User: The target is the lipoprotein with Yx(FWY)xxD motif.

Target sequence: MRKYIAATLALSAAALFSAGAQAQAVKTQDGVLVNSAGMTLYTFDKDAGGKSACNDQCAKLWPPVMASADAKPMGDLTVITRDDGSKQWASKGKPLYTFSKDAKAGDKSGDNFKDVWHAAKP

Starting antibody Fv, with heavy (HC) and light (LC) chains each numbered sequentially: VH: EVQLVQSGAEVKKPGESLKISCKGSGYIFSLPYIGWVRQMPGKGLEWMGMIYALRSKIYYSEKFKVQVTISADKSISTAYLQWSSLKASDTAMYYCARDDVYSDGAYAYWGQGTLVTVSS VL: DIVMTQTPLSLSVTPGQPASISCRSSQSVEDKYGNKWLHWYLQKPGQSPQLLIYEASNRASGVPDRFSGSGSGTDFTLKISRVEAEDVGVYYCMQSLTSVFTFGQGTKVEIK

Co-folded model of the target and the binder:
Amino acid sequence: MRKYIAATLALSAAALFSAGAQAQAVKTQDGVLVNSAGMTLYTFDKDAGGKSACNDQCAKLWPPVMASADAKPMGDLTVITRDDGSKQWASKGKPLYTFSKDAKAGDKSGDNFKDVWHAAKP
Amino acid sequence: EVQLVQSGAEVKKPGESLKISCKGSGYIFSLPYIGWVRQMPGKGLEWMGMIYALRSKIYYSEKFKVQVTISADKSISTAYLQWSSLKASDTAMYYCARDDVYSDGAYAYWGQGTLVTVSS
Amino acid sequence: DIVMTQTPLSLSVTPGQPASISCRSSQSVEDKYGNKWLHWYLQKPGQSPQLLIYEASNRASGVPDRFSGSGSGTDFTLKISRVEAEDVGVYYCMQSLTSVFTFGQGTKVEIK
Repeated sequence: MRKYIAATLALSAAALFSAGAQAQAVKTQDGVLVNSAGMTLYTFDKDAGGKSACNDQCAKLWPPVMASADAKPMGDLTVITRDDGSKQWASKGKPLYTFSKDAKAGDKSGDNFKDVWHAAKP
Repeated sequence: EVQLVQSGAEVKKPGESLKISCKGSGYIFSLPYIGWVRQMPGKGLEWMGMIYALRSKIYYSEKFKVQVTISADKSISTAYLQWSSLKASDTAMYYCARDDVYSDGAYAYWGQGTLVTVSS
Repeated sequence: DIVMTQTPLSLSVTPGQPASISCRSSQSVEDKYGNKWLHWYLQKPGQSPQLLIYEASNRASGVPDRFSGSGSGTDFTLKISRVEAEDVGVYYCMQSLTSVFTFGQGTKVEIK
């Protein structure tokens, strides 16, 4: 029942390949991880073993940070495979997400949501 | 499979202490909240409190906050509900329950219940 | 604490007929993002409670489609489209909006 297609992903993945210079998909800004647009990234406490538990309706509220099919690990950043076969960035083994209710770069309104979502730190 | 197995029935006298347990298996114990729910004989369900062992968060219903202590021992995947001094009005069935991975407070898994009888 | 009020408290239903249970909260159980932190449980005689509906309208795994939930704000409804003998028991709503959860007082459903 909660197995909606999480593939409402991401126009953002297409944008990553269009730059003449590579845009870094995950970077640090002001002590937190952000995506290329500067939007705050989050981890979910209930993810375990490098596997995302946030699919379907969860992934609509917390969109995964999608990785391209050819993305390679870099430092603390790794790539995990979601249940639907798509690729997602992880930091220190924890899958990364944005929060759909953050309106602009620098928003952190998802931090401590229900105690189980946290702004990701380097 | 996810299981919550509670300790057995208890018959106690007023003034005695008691600690009942809820052992979880089939999942990473510290990840979900574990809640405690009281059901007095012939009555409805009452939420007592919950514990999130991963982040050491404990929340209580105001009614129960000074009456019971909720705790957990992650090393043996067990949550506890404890009274320092039982009253006859503590006679009830006590359930532990665990939320689903994605939704806080949606208790998808329940223990079998522990009947506590407190009488002179 | 958020008070949850169920109506009716008791319901006798002819097999095959619909049933409807109302749950009202003393304040909205929607968060500022529109999530509806309202859940429904069934406790069959002699059994532990079981989750039926989570977040107002989502059926839990294994729950038949004759069960549906709806509502928003402070007013929520559980409907059973065709009551069967196995649906006998006490139905509870519960809110999890805040860090202090509360149950409704329960609605006993019997077959007449």

All structures and outcomes here are computed rather than measured, and real binding may differ.

What does LC p.Tyr33Thr do?

Expert: LC Tyr33, in CDR-L1, rests against target Phe99, Lys101 and Phe113 and hydrogen-bonds to the Ser109 backbone. With threonine, the modelled interface deteriorates sharply, and the start remains the running best. The mutant cannot be placed reliably on the target, probably because threonine is too short to cover this patch.

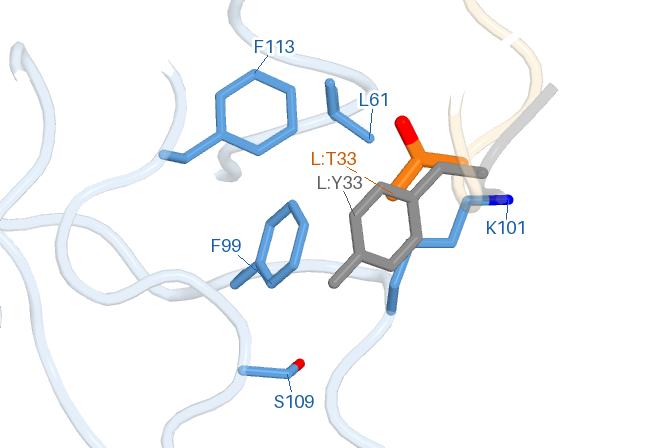
LC p.Tyr33Thr overlaid on the earlier pose, with the old side chain gray, the new one orange, and target Leu61, Phe99, Lys101, Ser109 and Phe113 blue. In every panel, a dashed line is a polar contact in that particular model; the discussion ignores those that don't recur across predictions.

User: And LC p.Tyr33Phe?

Expert: This removes only the hydroxyl that bonds to target Ser109. Predicted affinity increases, and the mutant becomes the running best. The ring keeps its partners and the backbone gains a hydrogen bond to target Lys101, suggesting that the ring is what matters.

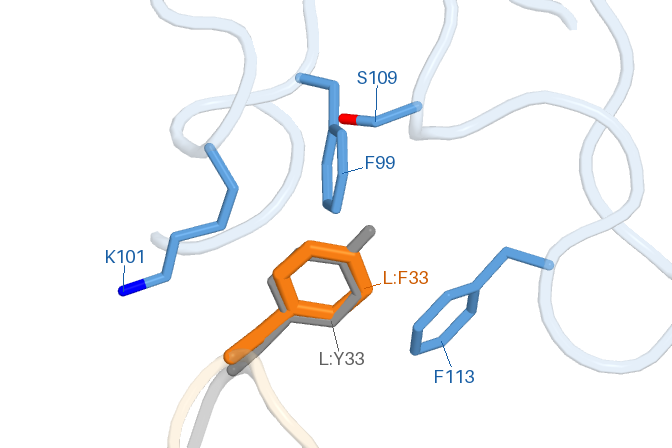
LC p.Tyr33Phe beside target Phe99, Lys101, Ser109 and Phe113.

User: What about HC p.Tyr52Arg, HC p.Asp99Tyr and LC p.Phe33Met together?

Expert: HC Tyr52, in CDR-H2, hydrogen-bonds to target Asp45 and lies against it, Asp115 and Val116. HC Asp99, in CDR-H3, forms a salt bridge with target Lys46, and LC Phe33 covers the aromatic patch. The combination is predicted to be severely damaging and is dropped. No dependable pose emerges. Losing the original rings or the charge pair could each contribute.

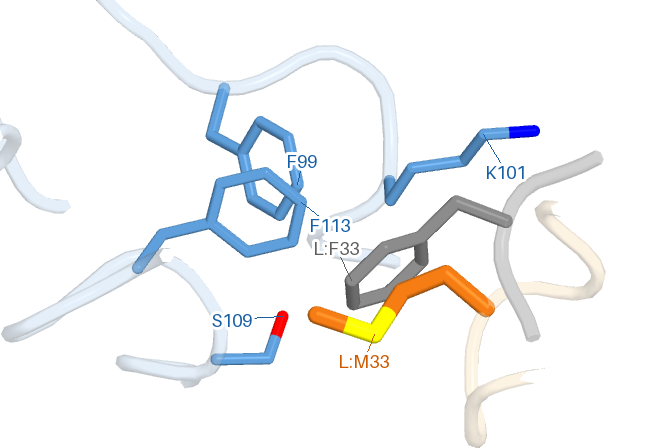
LC p.Phe33Met with target Phe99, Lys101, Ser109 and Phe113.

User: How does HC p.Pro32Tyr fare?

Expert: HC Pro32, in CDR-H1, has no consistent contact with the target. The modelled interface improves greatly, giving a new running best. The tyrosine lies against target Lys46, while HC Asp104 switches its salt bridge from target Lys46 to Lys114. An aromatic face plausibly suits lysine's long, charged side chain, and removing proline may also relax the loop.

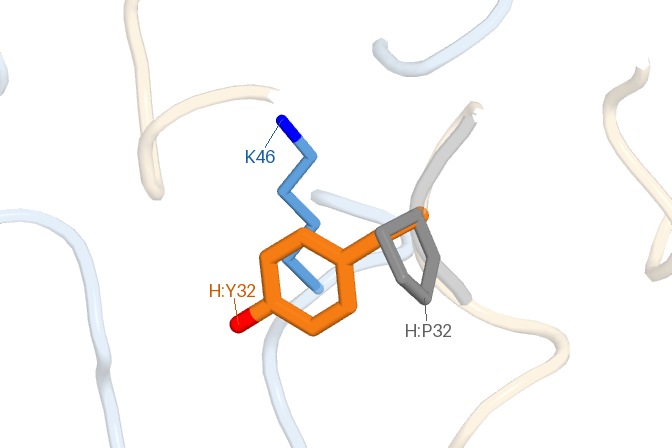
HC p.Pro32Tyr next to target Lys46.

User: What happens with HC p.Val101Tyr?

Expert: HC Val101, in CDR-H3, nestles against target Phe44 and Ala53, with a backbone hydrogen bond to Lys46. Predicted affinity decreases, so valine stays. Tyrosine retains the backbone bond but loses the packing, and HC Lys57 no longer leans on target Asp115. The space seems too small for a large ring.

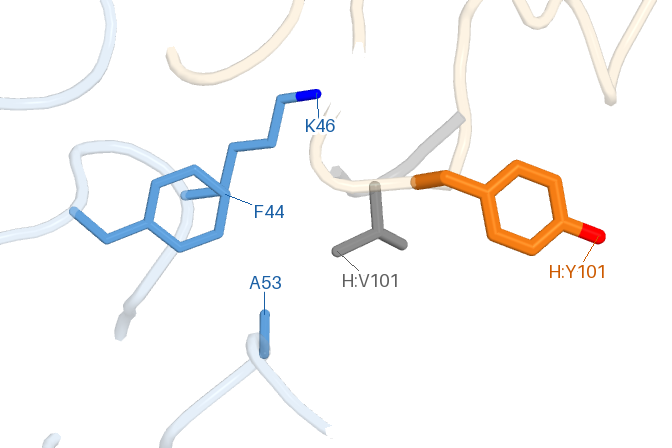
HC p.Val101Tyr among target Phe44, Lys46 and Ala53.

User: And its neighbour, HC p.Tyr102Asn?

Expert: HC Tyr102 sits against target Cys58. The mutation is predicted to be tolerated, without displacing the running best. Asparagine only grazes target Asn55 and Cys58. HC Val101 trades its backbone bond to target Lys46 for packing, and HC Asp104 pairs with that lysine instead of target Lys114. The ring appears dispensable.

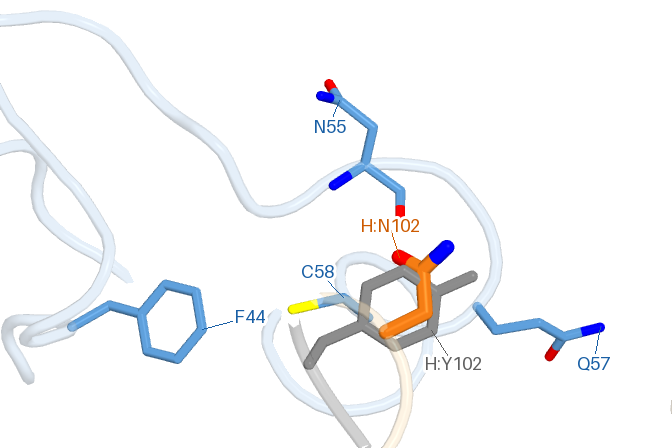
HC p.Tyr102Asn with target Phe44, Asn55, Gln57 and Cys58.

User: What comes of combining HC p.Leu54Arg, HC p.Asp100Trp and LC p.Trp37Tyr?

Expert: HC Leu54, in CDR-H2, touches target Asp45, and HC Asp100, in CDR-H3, bonds through its backbone to target Lys46. Framework residue LC Trp37 spans target Phe113 and Lys114. This mutant underperforms badly in silico and is set aside.

The arginine pairs with target Asp45 but approaches the like charge of Lys94. HC Trp100 keeps the backbone bond, while LC Tyr37 loses target Phe113. LC Glu55 gains a hydrogen bond to target Gln57, but the HC Val101 backbone bond and HC Asp104 salt bridge disappear. Repulsion and reduced aromatic coverage are possible causes, though no mutation can be singled out.

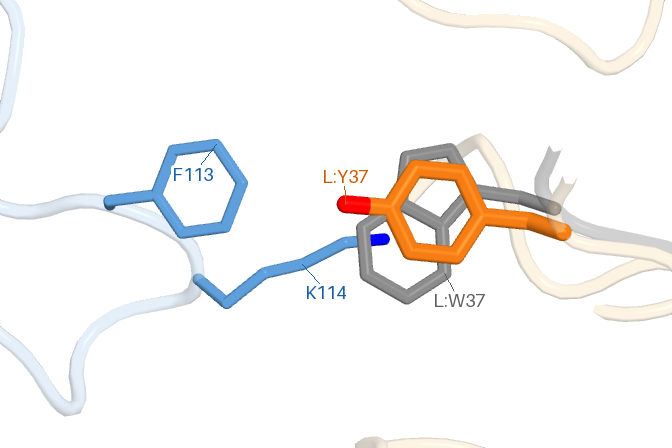
LC p.Trp37Tyr beside target Phe113 and Lys114.

User: How about HC p.Tyr32Trp, HC p.Tyr52Lys and HC p.Tyr59Ser?

Expert: HC Tyr32 contacts target Lys46, HC Tyr52 spans target Asp45, Asp115 and Val116, and HC Tyr59, in CDR-H2, hydrogen-bonds to target Asp115. Predicted affinity decreases steeply, so the tyrosines remain.

Tryptophan still meets target Lys46, and the new lysine forms salt bridges with both aspartates and bonds to the Asp115 backbone. HC Ile28 gains contact with target Ala48, and HC Lys57 pairs with target Asp115. However, serine makes no lasting contact, HC Leu31 leaves target Lys46, and target Asp45 loses its HC Leu54 packing and HC Arg55 salt bridge. New charge pairs apparently cannot offset the combined disruption.

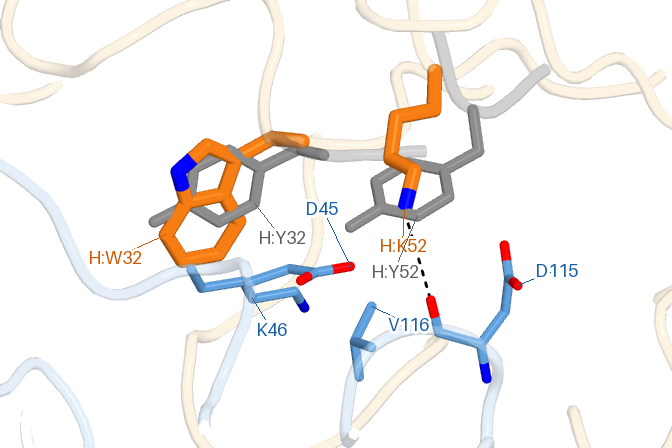
HC p.Tyr52Lys and HC p.Tyr32Trp with target Asp45, Lys46, Asp115 and Val116.

User: What does HC p.Arg55Thr do?

Expert: HC Arg55, in CDR-H2, forms a salt bridge with target Asp45 and both touches and hydrogen-bonds to His118. Threonine is predicted to be highly damaging and is not kept. The complex has no trustworthy pose, likely because threonine lacks both the charge and the reach.

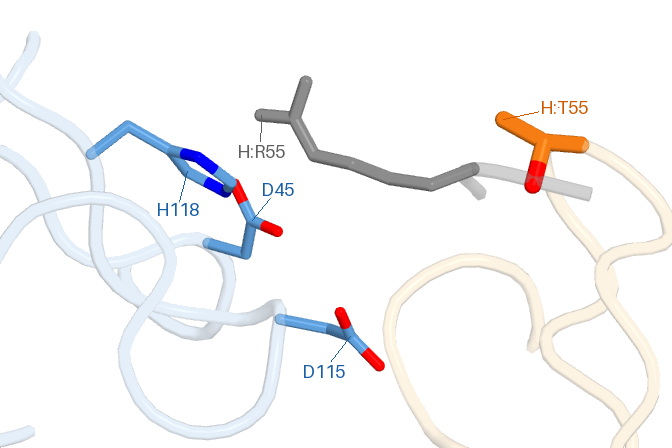
HC p.Arg55Thr overlaid on the earlier pose, with target Asp45, Asp115 and His118.

User: And HC p.Tyr52Asn?

Expert: This replaces the ring lying across target Asp45, Asp115 and Val116. The modelled interface deteriorates markedly, leaving the running best unchanged. Asparagine finds no stable partner, HC Tyr33 and Lys57 lose interactions with target Asp115, and HC Asp104 loses its salt bridge. The ring may help organize its neighbours.

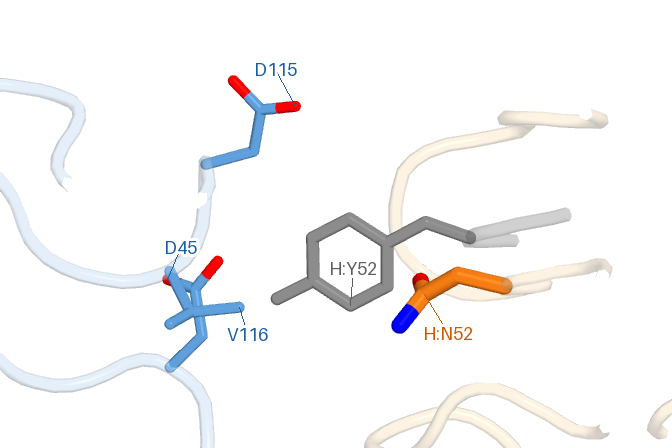
HC p.Tyr52Asn near target Asp45, Asp115 and Val116.

User: What about a hydrophobic residue there, HC p.Tyr52Ile?

Expert: The same packing and the hydrogen bond to target Asp45 are at stake. In silico, the mutant underperforms by a wide margin, so tyrosine stays. Isoleucine merely brushes target Val116, and the HC Val101 backbone bond and HC Asp104 salt bridge are lost. Hydrophobicity alone seems insufficient without tyrosine's length and hydroxyl.

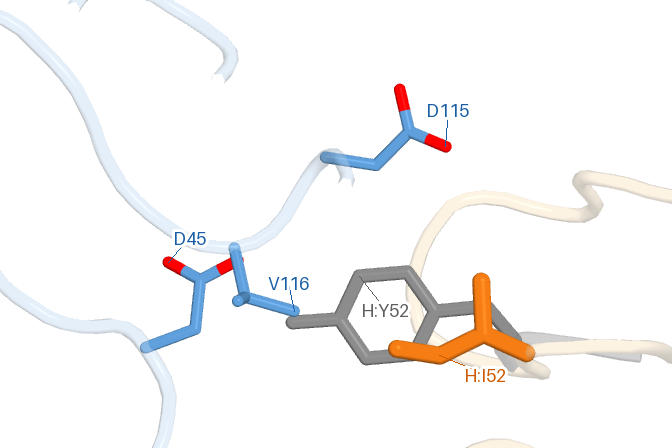
HC p.Tyr52Ile near target Asp45, Asp115 and Val116.

User: How does HC p.Tyr102Arg compare?

Expert: It replaces the tyrosine resting on target Cys58. Predicted affinity is essentially unchanged, and the running best stands. Arginine has no persistent target contact, while HC Val101 and Asp104 rearrange as they do with asparagine here. This position probably contributes little.

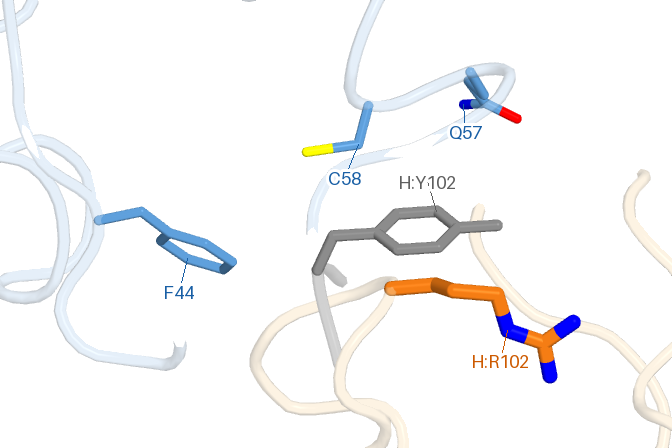
HC p.Tyr102Arg with target Phe44, Gln57 and Cys58.

User: And LC p.Asn58Tyr?

Expert: LC Asn58, in CDR-L2, just reaches target Gln57. The mutant performs about equally in silico and is not carried forward. Tyrosine makes fuller contact with that glutamine, and HC Asp104 switches from target Lys114 to Lys46. Covering this polar side chain seems to offer little.

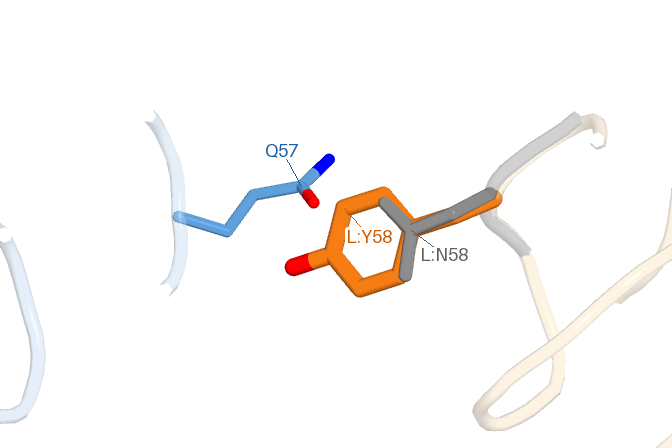
LC p.Asn58Tyr beside target Gln57.

User: What happens with LC p.Asn35Leu?

Expert: LC Asn35, in CDR-L1, lightly touches target Leu61 and Phe113. Leucine is predicted to be advantageous and joins the running best. It settles against target Phe113, probably matching this nonpolar surface better than an amide does. The salt bridge between HC Asp104 and target Lys114 disappears, suggesting it is not essential.

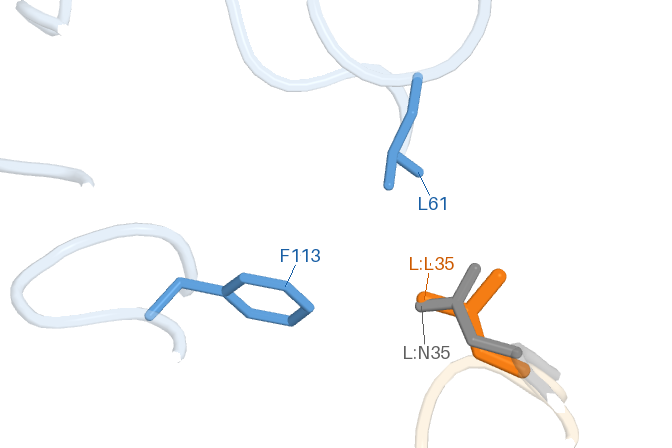
LC p.Asn35Leu with target Leu61 and Phe113.

User: What about LC p.Leu97Ile?

Expert: LC Leu97, in CDR-L3, hydrogen-bonds through its backbone to target Lys114. The swap is predicted to be tolerated, with no clear gain, so leucine stays. Isoleucine preserves the bond, which presumably depends little on the side chain.

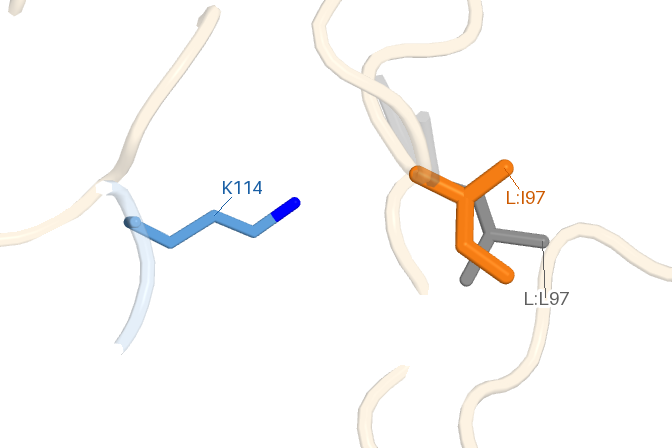
LC p.Leu97Ile next to target Lys114.

User: How do HC p.Leu31Arg, HC p.Tyr33Phe and HC p.Asp104Gln fare together?

Expert: In CDR-H1, HC Leu31 touches target Lys46 and HC Tyr33 hydrogen-bonds to target Asp115. In CDR-H3, HC Asp104 rests against target Lys114. The mutant outperforms the running best in silico and replaces it.

Arginine hydrogen-bonds to the backbone of target Asp45 and Asp47 and lies along Asp45 and Ala48. Phenylalanine leans on target Asp115, while glutamine stays against target Lys114 and bonds to its backbone. The added backbone bonds and a positive charge near an acidic loop may help, but the individual contributions cannot be separated.

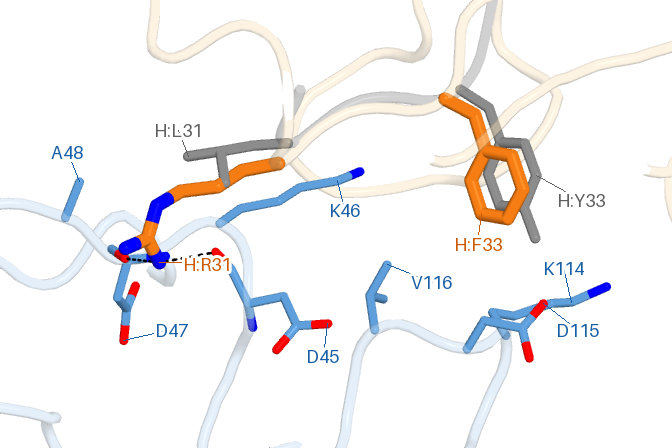
HC p.Leu31Arg and HC p.Tyr33Phe with target Asp45, Lys46, Asp47, Ala48, Lys114, Asp115 and Val116.

User: Which design ranks highest overall, and what does this target want from a binder?

Expert: The best carries LC p.Tyr33Phe and p.Asn35Leu with HC p.Leu31Arg, p.Pro32Tyr, p.Tyr33Phe and p.Asp104Gln. It far outperforms the start in silico, and its interface is confidently modelled.

Its sequence is: VH: EVQLVQSGAEVKKPGESLKISCKGSGYIFSRYFIGWVRQMPGKGLEWMGMIYALRSKIYYSEKFKVQVTISADKSISTAYLQWSSLKASDTAMYYCARDDVYSQGAYAYWGQGTLVTVSS VL: DIVMTQTPLSLSVTPGQPASISCRSSQSVEDKFGLKWLHWYLQKPGQSPQLLIYEASNRASGVPDRFSGSGSGTDFTLKISRVEAEDVGVYYCMQSLTSVFTFGQGTKVEIK

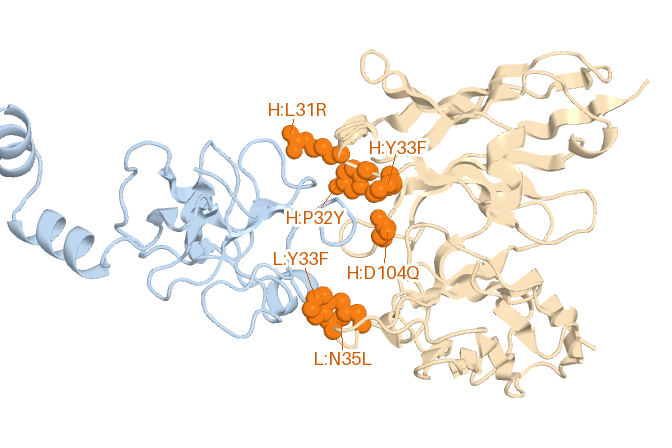
The whole final complex, with the target pale blue, the binder pale orange and side chains that differ from the start as orange spheres.

Around target Phe99, Phe113 and Leu61, the predictions favor nonpolar coverage: phenylalanine at LC 33 and leucine at LC 35, alongside the retained LC Trp37. At the target loops bearing Asp45 and Asp115, they favor tyrosine at HC 52 and the long, positive arginine at HC 55. They also favor tyrosine at HC 32 against target Lys46, and compact valine at HC 101 against target Phe44 and Ala53. HC Arg31, Phe33 and Gln104 are supported only as a set.

HC 102, LC 58 and LC 97 accept the replacements tried without predicted benefit. The predictions argue against short side chains at LC 33, HC 52 or HC 55, against a bulky ring at HC 101, and against assuming that new salt bridges will make up for lost packing.